Substitutions in an antibody Fv against a KTSC domain-containing protein

The target was a KTSC domain-containing protein from the Rhizobium/Agrobacterium group.

Target sequence, possibly one domain of the protein: MVASDAGENRRLELKPLKSTLIEAIAYDRDSRRLTVYFMDGHVGQFLHVPEGVVLGLELAASPGSFYVSEIRDKYERA

Starting Fv, numbered sequentially within VH and within VL: VH: EVQLVESGGGLVQPGGSLRLSCAASGFSFSRYGMNWVRQAPGKGLEWVSYISADGSTIYYADSVKGRFTISRDNAKNSLYLQMNSLRAEDTAVYYCARDLFPAWYSSGPSAFLYWGQGTLVTVSS VL: DIVMTQSPLSLPVTPGEPASISCRSSQSLLDSDGNNNLDWYLQKPGQSPQLLIYLASKRASGVPDRFSGSGSGTDFTLKISRVEAEDVGVYYCMQTLNLPTFGQGTRLEIK

Computed backbone of the complex, before any changes:
């Protein structure tokens, strides 16, 4: 595997998920900002997301369902 | 639901040919590199071939170079493996597998996140 | 080609006990980004392989936290903190620093 060259501050670690809705996420622990990359190509950014919620998403049997119930309408959008 | 479904396996004589297909659904096929991995009966896993998301980069294991051709049709969400000059040692279950990371993030091969159920190829007199 | 060597090849375990599987590569798997290009898979009886760990230590989506990976360079370990009956199968390491190659597999069985 060869990672593409990247500019500064865009190299947050991508965490792929097994989901029909969510392709992957990236989480910045310092700013508590969650970026969600959707399967249709859209990108959502959510503010003030606790790390425990992000871990819940990563462990969920259905990340898409977890996102809808625990994230989508519960955190401020950027 | 993400699915990969292989087909085209069967019984063939040594020196014969088969074409395997892998039908993909539930994800953006054109954004991921794809792989073939095989497993001889009772044996371990062996990577066979890779093709990048746009088809521009192709790799083969030395054991199949010159005999196998990987291809993809992104309009049909399909991956193919043309196998020529088949030998007894090519007998295996053949899996298609999708790279973990999308091509916009990194070039592959990467870890294999999704696997099909496999299709059995038997090369025997 | 990068040769991957697993040990042990057979691993009988008692349920509830820990298990540890070693994988060694013939050359370093560390890339210029600081990532170790080593993945772990489980193939349960009668099933396709499933990804457990990627980049040596990162758990794939939905994988229980009793699975952990560690190591760097040429020496890598998969640990299961408490083995469950559903963990039975063959474990493979794989490198992707170059053209992918698998270890020979470790069969985990309940004794």
């Amino acid at each position: 595997m060869v990672a593409s060259d990247a500019g500064e501050n865009r190299r947050l670690e991508l965490k792929p998920l097994k989901s029909t809705l969510i392709e992957a996420i990236a989480y910045d622990r310092d700013s508590r900002r969650l970026t969600v990359y959707f399967m249709d190509g859209h990108v959502g950014q959510f503010l003030h997301v606790p790390e425990g919620v992000v871990l819940g998403l990563e462990l969920a049997a259905s990340p898409g369902s977890f996102y809808v119930s625990e994230i989508r309408d519960k955190y401020e959008r950027a | 639901e993400v699915q990969l479904v292989e087909s085209g396996g069967g019984l063939v004589q040594p020196g014969g040919s088969l074409r395997l297909s892998c039908a993909a659904s539930g994800f953006s096929f054109s954004r991921y590199g794809m792989n073939w991995v095989r497993q001889a009966p009772g044996k371990g896993l062996e990577w066979v071939s890779y093709i990048s998301a746009d088809g521009s980069t192709i790799y083969y294991a030395d054991s199949v170079k010159g005999r196998f051709t990987i291809s993809r049709d992104n309009a049909k969400n399909s991956l193919y493996l043309q196998m020529n000059s088949l030998r007894a040692e090519d007998t295996a279950v053949y899996y298609c597998a999708r790279d973990l990371f999308p091509a916009w993030y990194s070039s592959g091969p990467s870890a294999f996140l999704y696997w099909g159920q496999g299709t059995l190829v038997t090369v025997s007199s | 080609d990068i040769v991957m060597t697993q040990s042990p090849l057979s691993l009988p375990v008692t349920p509830g006990e820990p298990a540890s599987i070693s994988c060694r590569s013939s050359q370093s798997l560390l890339d210029s980004d600081g990532n170790n290009n080593l993945d772990w898979y489980l193939q349960k009886p009668g099933q396709s392989p499933q990804l457990l760990i990627y980049l040596a230590s990162k758990r794939a989506s939905g994988v229980p936290d009793r699975f952990s990976g560690s190591g760097s360079g040429t020496d890598f370990t998969l640990k299961i903190s408490r083995v469950e009956a559903e963990d039975v199968g063959v474990y493979y390491c794989m490198q992707t620093l170059n053209l992918p190659t698998f270890g020979q597999g470790t069969r985990l069985e309940i004794k």

All structures and binding outcomes here were computed predictions, not measurements.

Candidate 1. For VH Y32A + S107K + S110Y and VL S61T, the model expected binding to fall sharply from that of the starting design, the first incumbent. VH Tyr32 had hydrogen-bonded to target Glu23, which an alanine side chain cannot do. VL Ser61 had rested against target Leu17 and Lys18 and hydrogen-bonded to the Lys18 backbone. Threonine kept the hydroxyl but added a branch that may have crowded this spot. Neither VH serine had touched the target consistently. No reliable complex emerged, and the loss could not be assigned to one substitution.

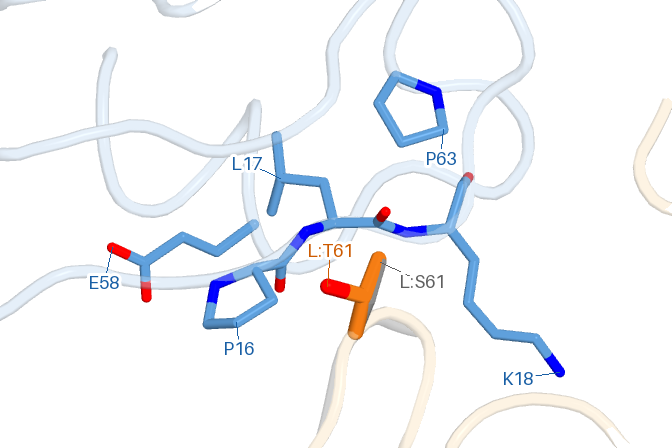
VL S61T laid onto the incumbent's pose near target Leu17 and Lys18, with the old side chain gray, the new one orange and target residues blue. The close-ups each come from a single predicted structure, whose polar contacts are dashed; only those that persist from model to model count as bonds in the text.

Candidate 2. The prediction for VH F27Y + R31F + Y32F + F101S was much weaker binding, with no dependable pose. VH Arg31 had formed a salt bridge with target Glu23, and VH Tyr32 had hydrogen-bonded to the same carboxylate. Phenylalanines in their places offered it neither charge nor donor. Serine also removed the ring that VH Phe101 had laid against target Pro16, while VH Phe27 had only grazed target Met39. Polar and nonpolar contacts were stripped together, and either loss could have mattered.

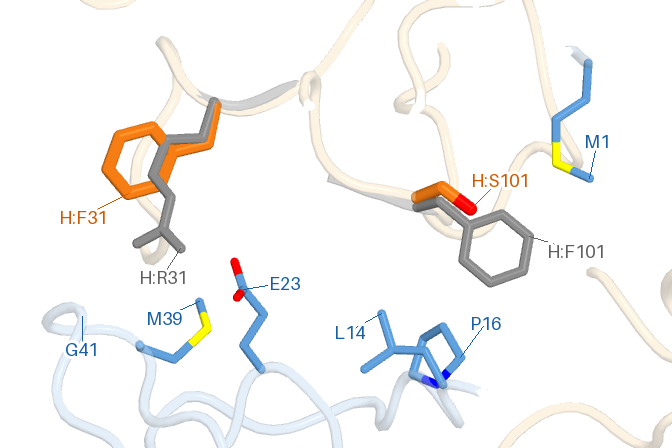
VH R31F + F101S laid onto the incumbent's pose, with target Leu14, Pro16, Glu23 and Met39.

Candidate 3. In the presence of VH R31E and VL L97F, predicted binding appeared greatly diminished. The model could not place the Fv with confidence. Glutamate at VH 31 replaced the positive partner of target Glu23 with a like charge, making repulsion a plausible cause. VL Leu97 had no regular contact with the target, although an indirect effect of the larger ring could not be excluded.

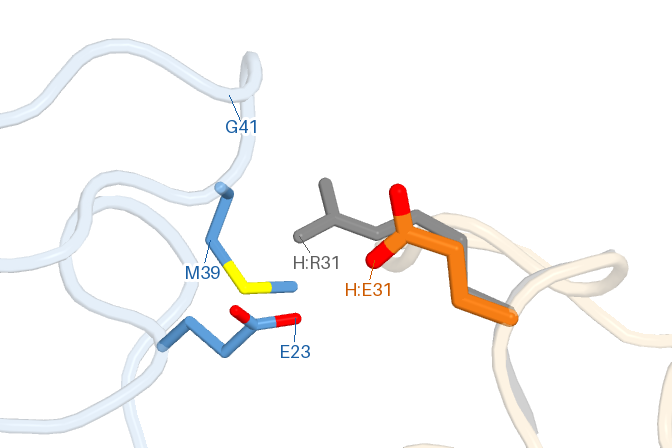
VH R31E laid onto the incumbent's pose, with target Glu23, Met39 and Gly41.

Candidate 4. Modelled binding after VH S107V and VL Y54E deteriorated severely, leaving no credible pose. The old contacts explained little: VH Ser107 had no steady partner, and the framework residue VL Tyr54 only brushed target Leu14, Lys15 and Pro16. A carboxylate may have been poorly suited to the edge of this partly nonpolar stretch, or valine may have disturbed CDR-H3.

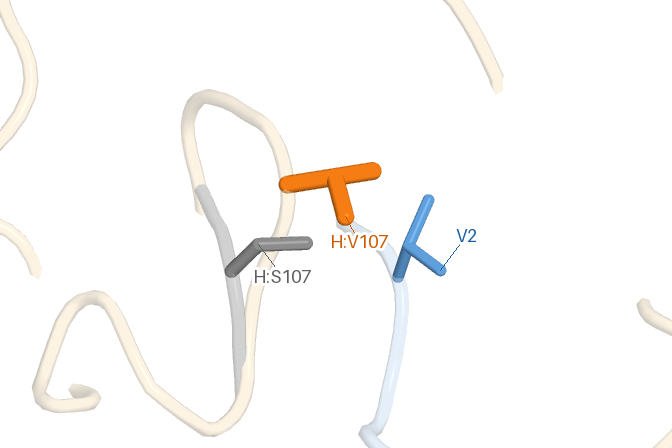
VH S107V laid onto the incumbent's pose, with target Val2.

Candidate 5. VH W104Q and VL Y54N + S61G + T96M brought a large predicted loss of affinity. VH Trp104 had covered target Leu14 and Tyr37 with a broad nonpolar face that glutamine could not supply. Asparagine removed the VL Tyr54 ring, and glycine removed the VL Ser61 side chain beside target Leu17 and Lys18. VL Thr96 had made no lasting contact. The complex could not be modelled reliably, perhaps because so much packing surface had gone at once.

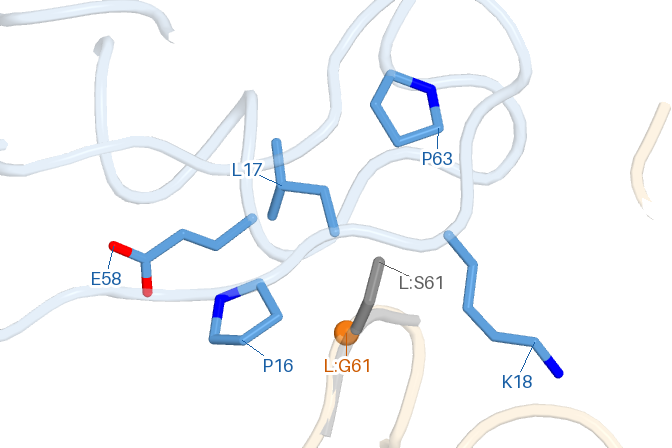
VL S61G laid onto the incumbent's pose, with target Pro16, Leu17, Lys18 and Glu58.

Candidate 6. The model estimated that VH P102L + S107N greatly diminished binding, and it settled on no pose. VH Pro102 had lain against target Leu14. Leucine was also nonpolar but lacked proline's restraint on the backbone, which may have shaped CDR-H3. This was also the third steep decline involving VH Ser107, always alongside other changes, so a structural role for that serine remained possible but unproven.

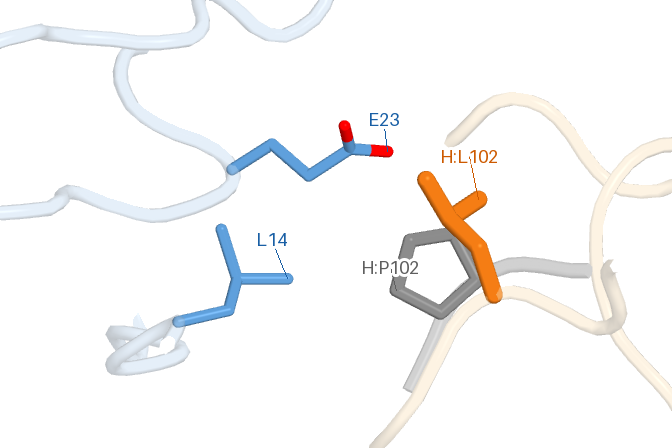
VH P102L laid onto the incumbent's pose, with target Leu14 and Glu23.

Candidate 7. For VH S28R + F101Y + S106Y + L113W, the model expected binding to rise. The pose shifted, and VH Arg28 formed a salt bridge with target Glu23, where serine had made no steady contact. VH Tyr101 reached target Leu14 as well as Pro16, and VH Trp113 extended the old contact with target Lys18 to Leu17. VH Tyr106 found no regular partner. Elsewhere, VL Tyr54 gained a hydrogen bond to target Lys15, while VH Arg31 lost its salt bridge and VH Tyr114 left target Lys18. The charge pairing had thus moved from one arginine to another, and wider aromatic coverage of the target loop plausibly helped, though no substitution was isolated. This candidate became the incumbent, with all four carried forward.

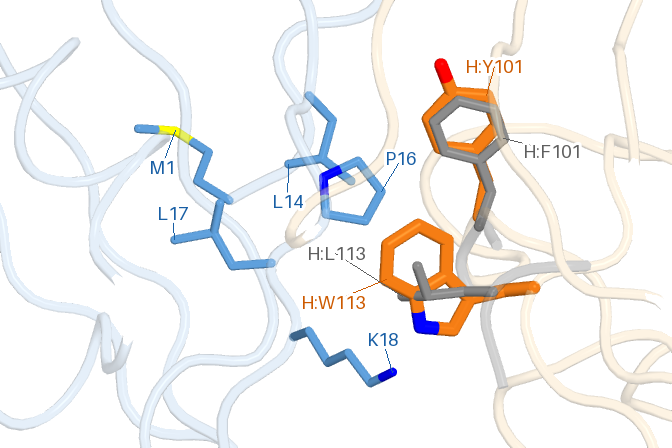
VH F101Y + L113W with target Leu14, Pro16, Leu17 and Lys18.

Candidate 8. VH Y101W and VL S61V were predicted to bind far worse than the new incumbent, and gave no trustworthy complex. Tryptophan may have been too large for the place VH Tyr101 occupied against target Leu14 and Pro16. Valine had no hydroxyl to offer the target Lys18 backbone and, like threonine earlier, branched close to the main chain. Either change could have spoiled the fit.

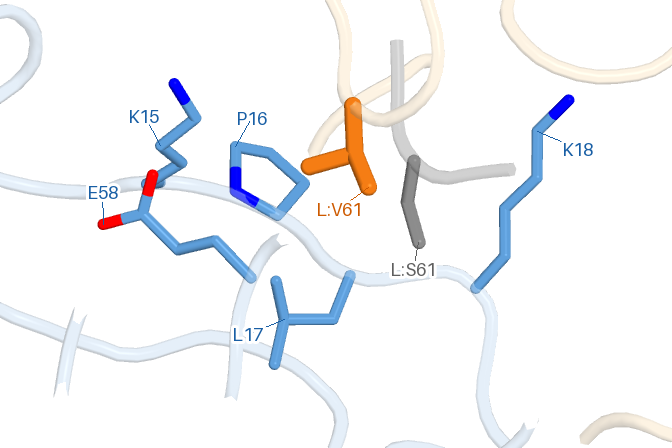
VL S61V with target Pro16, Leu17, Lys18 and Glu58.

Candidate 9. In the presence of VH R28H and VL S61H, predicted binding appeared essentially unaffected. In a shifted pose, VH His28 gave up the salt bridge with target Glu23 and hydrogen-bonded to the backbone of target Met39. VL His61 kept serine's contacts with target Leu17 and Lys18, including the backbone hydrogen bond, and also reached target Pro63. The bond from VL Tyr54 to target Lys15 disappeared. Gains and losses may have cancelled, and size alone was evidently no obstacle at VL 61. The incumbent was retained.

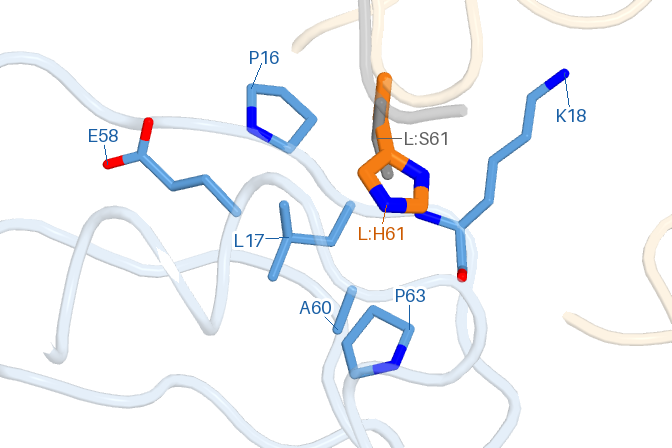
VL S61H with target Leu17, Lys18 and Pro63.

Candidate 10. Modelled binding after VH W113F and VL N98T improved. VH Phe113 touched target Pro16 in addition to Leu17 and Lys18, suggesting that the smaller ring sat more snugly along the loop. As the pose adjusted, VH Arg28 added a hydrogen bond to the target Met39 backbone and VH Tyr114 returned to target Lys18, while VL Tyr54 lost its bond to target Lys15. VL 98 had no steady contact before or after, so the contacts pointed to phenylalanine without proving it responsible. Both substitutions passed into the new incumbent.

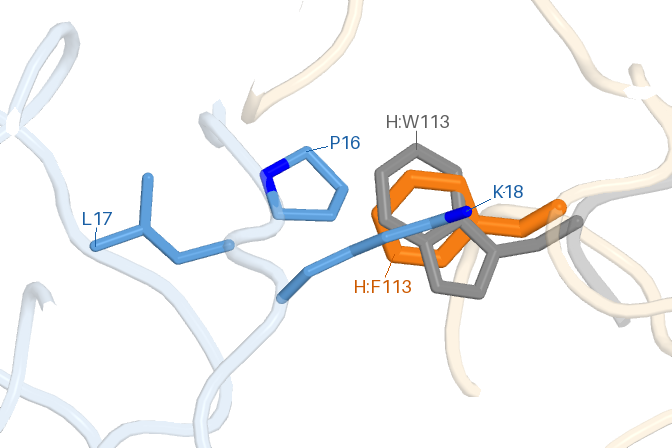
VH W113F with target Pro16, Leu17 and Lys18.

Candidate 11. For VH Y106A + Y114S, the predicted outcome was a steep loss of affinity, with no well-defined complex. In the incumbent, VH Tyr106 had come to rest on target Met1, and VH Tyr114 lay against target Lys18, whose long aliphatic stem suits an aromatic ring. The small replacements probably could not reach either partner, and may also have left CDR-H3 less well supported.

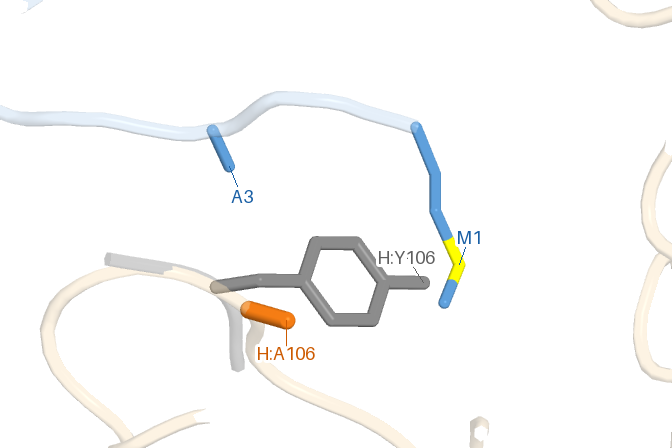
VH Y106A laid onto the incumbent's pose, with target Met1 and Ala3.

Candidate 12. The model estimated that VH R28S + Y105R weakened binding drastically, and the pose became uncertain. Serine withdrew the side chain that had engaged target Glu23 and the Met39 backbone. VH Tyr105 had packed against target Val2 and Leu14 and hydrogen-bonded to the Leu14 backbone, so arginine put a flexible, charged group in a largely nonpolar setting. Because the starting design had tolerated serine at VH 28, the tyrosine was a reasonable suspect, though the pose had since moved.

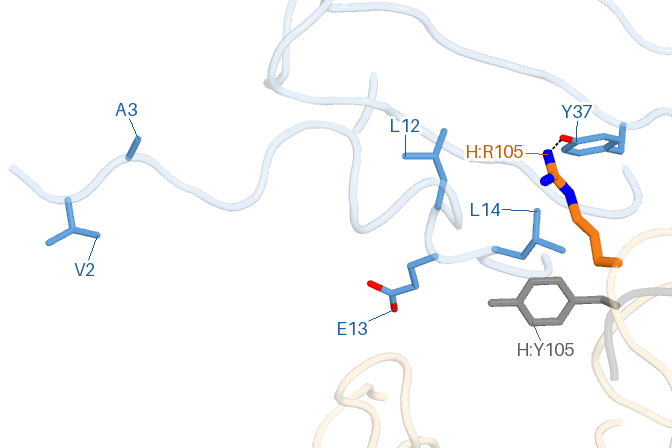
VH Y105R with target Val2, Leu12, Glu13 and Leu14.

Candidate 13. For VH Y101F and VL N35Y, the model expected binding to rise. Restoring phenylalanine at VH 101 preserved the packing on target Leu14 and Pro16, so the hydroxyl seemed dispensable. In CDR-L1, where VL Asn35 had made no steady contact, tyrosine lay against the helical target residue Arg10 and hydrogen-bonded to its backbone. A long ring tipped with a hydroxyl suited both roles, and this new foothold was the likelier source of the gain. The candidate became the incumbent with both substitutions.

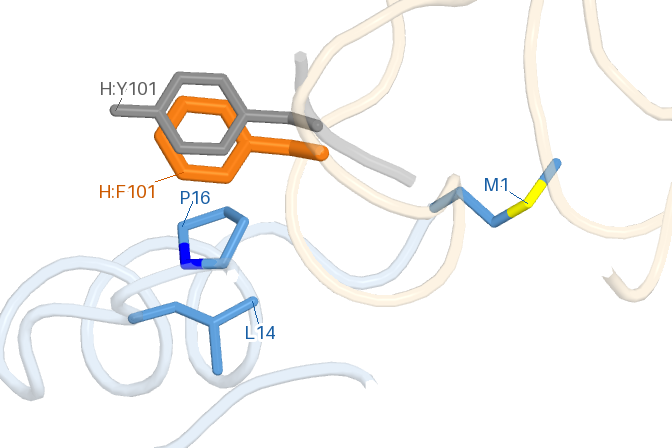
VH Y101F with target Met1, Leu14 and Pro16.

Candidate 14. VH R28S + W104K and VL Y35D + A60L were predicted to bind much more weakly, with no convincing pose. VH 28 again lost its reach to target Glu23 and Met39, and lysine put a charge where VH Trp104 had covered target Leu14 and Tyr37. Aspartate at VL 35 complemented the charge of target Arg10 but lacked the ring that had packed there. VL Ala60 had no regular partner. The separate costs could not be resolved.

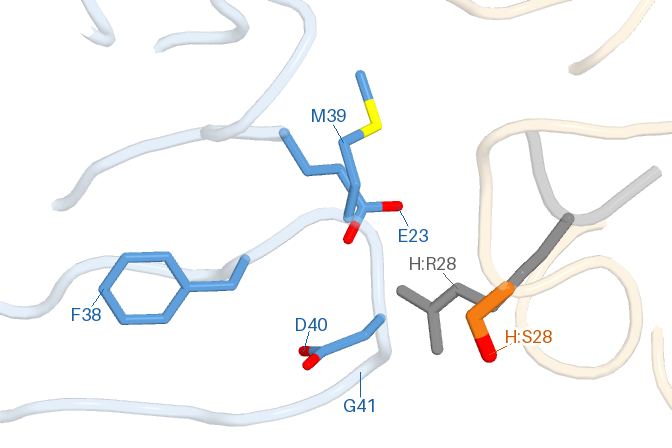
VH R28S with target Glu23, Phe38 and Met39.

Candidate 15. In the presence of VL K58G + R59Q, predicted binding appeared diminished, and the pose shifted. VL Lys58 had formed a salt bridge with target Glu13, whereas glycine merely skimmed target Leu12. VL Gln59 kept the backbone hydrogen bond that arginine had made to target Lys15. The missing salt bridge was therefore the most direct explanation, although both substitutions removed positive charge. The incumbent stood.

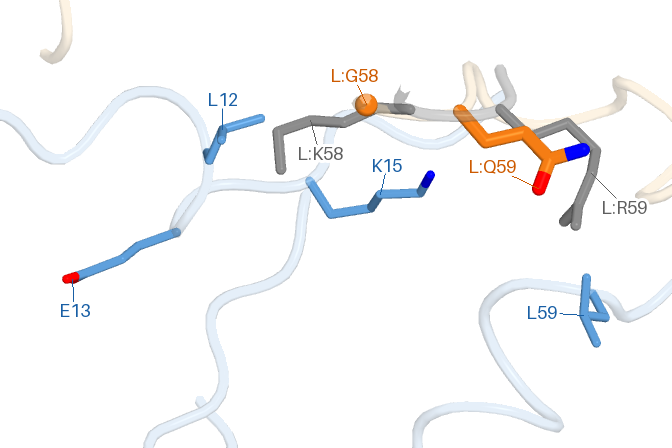
VL K58G + R59Q with target Leu12, Glu13 and Lys15.

The best design overall was candidate 13, which had a confidently modelled interface and was predicted to bind far better than the start. It carried VH S28R + S106Y + L113F and VL N35Y + N98T.

Final Fv: VH: EVQLVESGGGLVQPGGSLRLSCAASGFRFSRYGMNWVRQAPGKGLEWVSYISADGSTIYYADSVKGRFTISRDNAKNSLYLQMNSLRAEDTAVYYCARDLFPAWYYSGPSAFFYWGQGTLVTVSS VL: DIVMTQSPLSLPVTPGEPASISCRSSQSLLDSDGYNNLDWYLQKPGQSPQLLIYLASKRASGVPDRFSGSGSGTDFTLKISRVEAEDVGVYYCMQTLTLPTFGQGTRLEIK

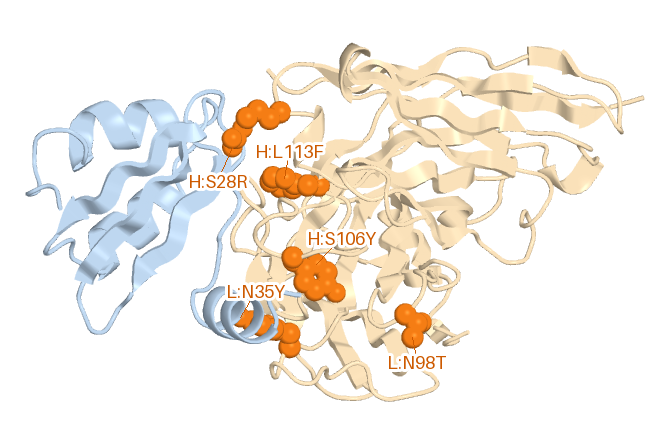
The whole final complex, with the target pale blue, the binder pale orange and side chains that differ from the start as orange spheres.

The predictions favored, above all, a nonpolar CDR-H3 surface spread along the target loop from Leu14 to Lys18. VH Phe101, Pro102, Trp104 and Tyr105 gathered around target Leu14, with Trp104 also on target Tyr37. VH Leu100, Phe101 and Phe113 met target Pro16, and VH Phe113 and Tyr114 met target Lys18. A single aromatic ring appeared to suit VH 101 and 113 best. VL 61 accommodated serine or histidine, each able to hydrogen-bond to the target Lys18 backbone.

Around this core, the model favored complementary charges and polar rings. Target Glu23 was served by VH Arg28 and the hydroxyl of VH Tyr32, and target Glu13 by VL Lys58. In the final complex, target Arg10 was enclosed by VL Tyr35, VH Tyr105 and VH Tyr106 and formed salt bridges with VL Asp31 and Asp33.

The changes to avoid, inferred throughout from combined substitutions, were small or charged replacements for the contacting aromatics, an acid facing target Glu23, removal of VL Lys58, and glycine or β-branched residues at VL 61. The predictions also favored leaving VH Pro102, VH Ser107 and VL Tyr54 in place, even though the last two showed little lasting contact with the target.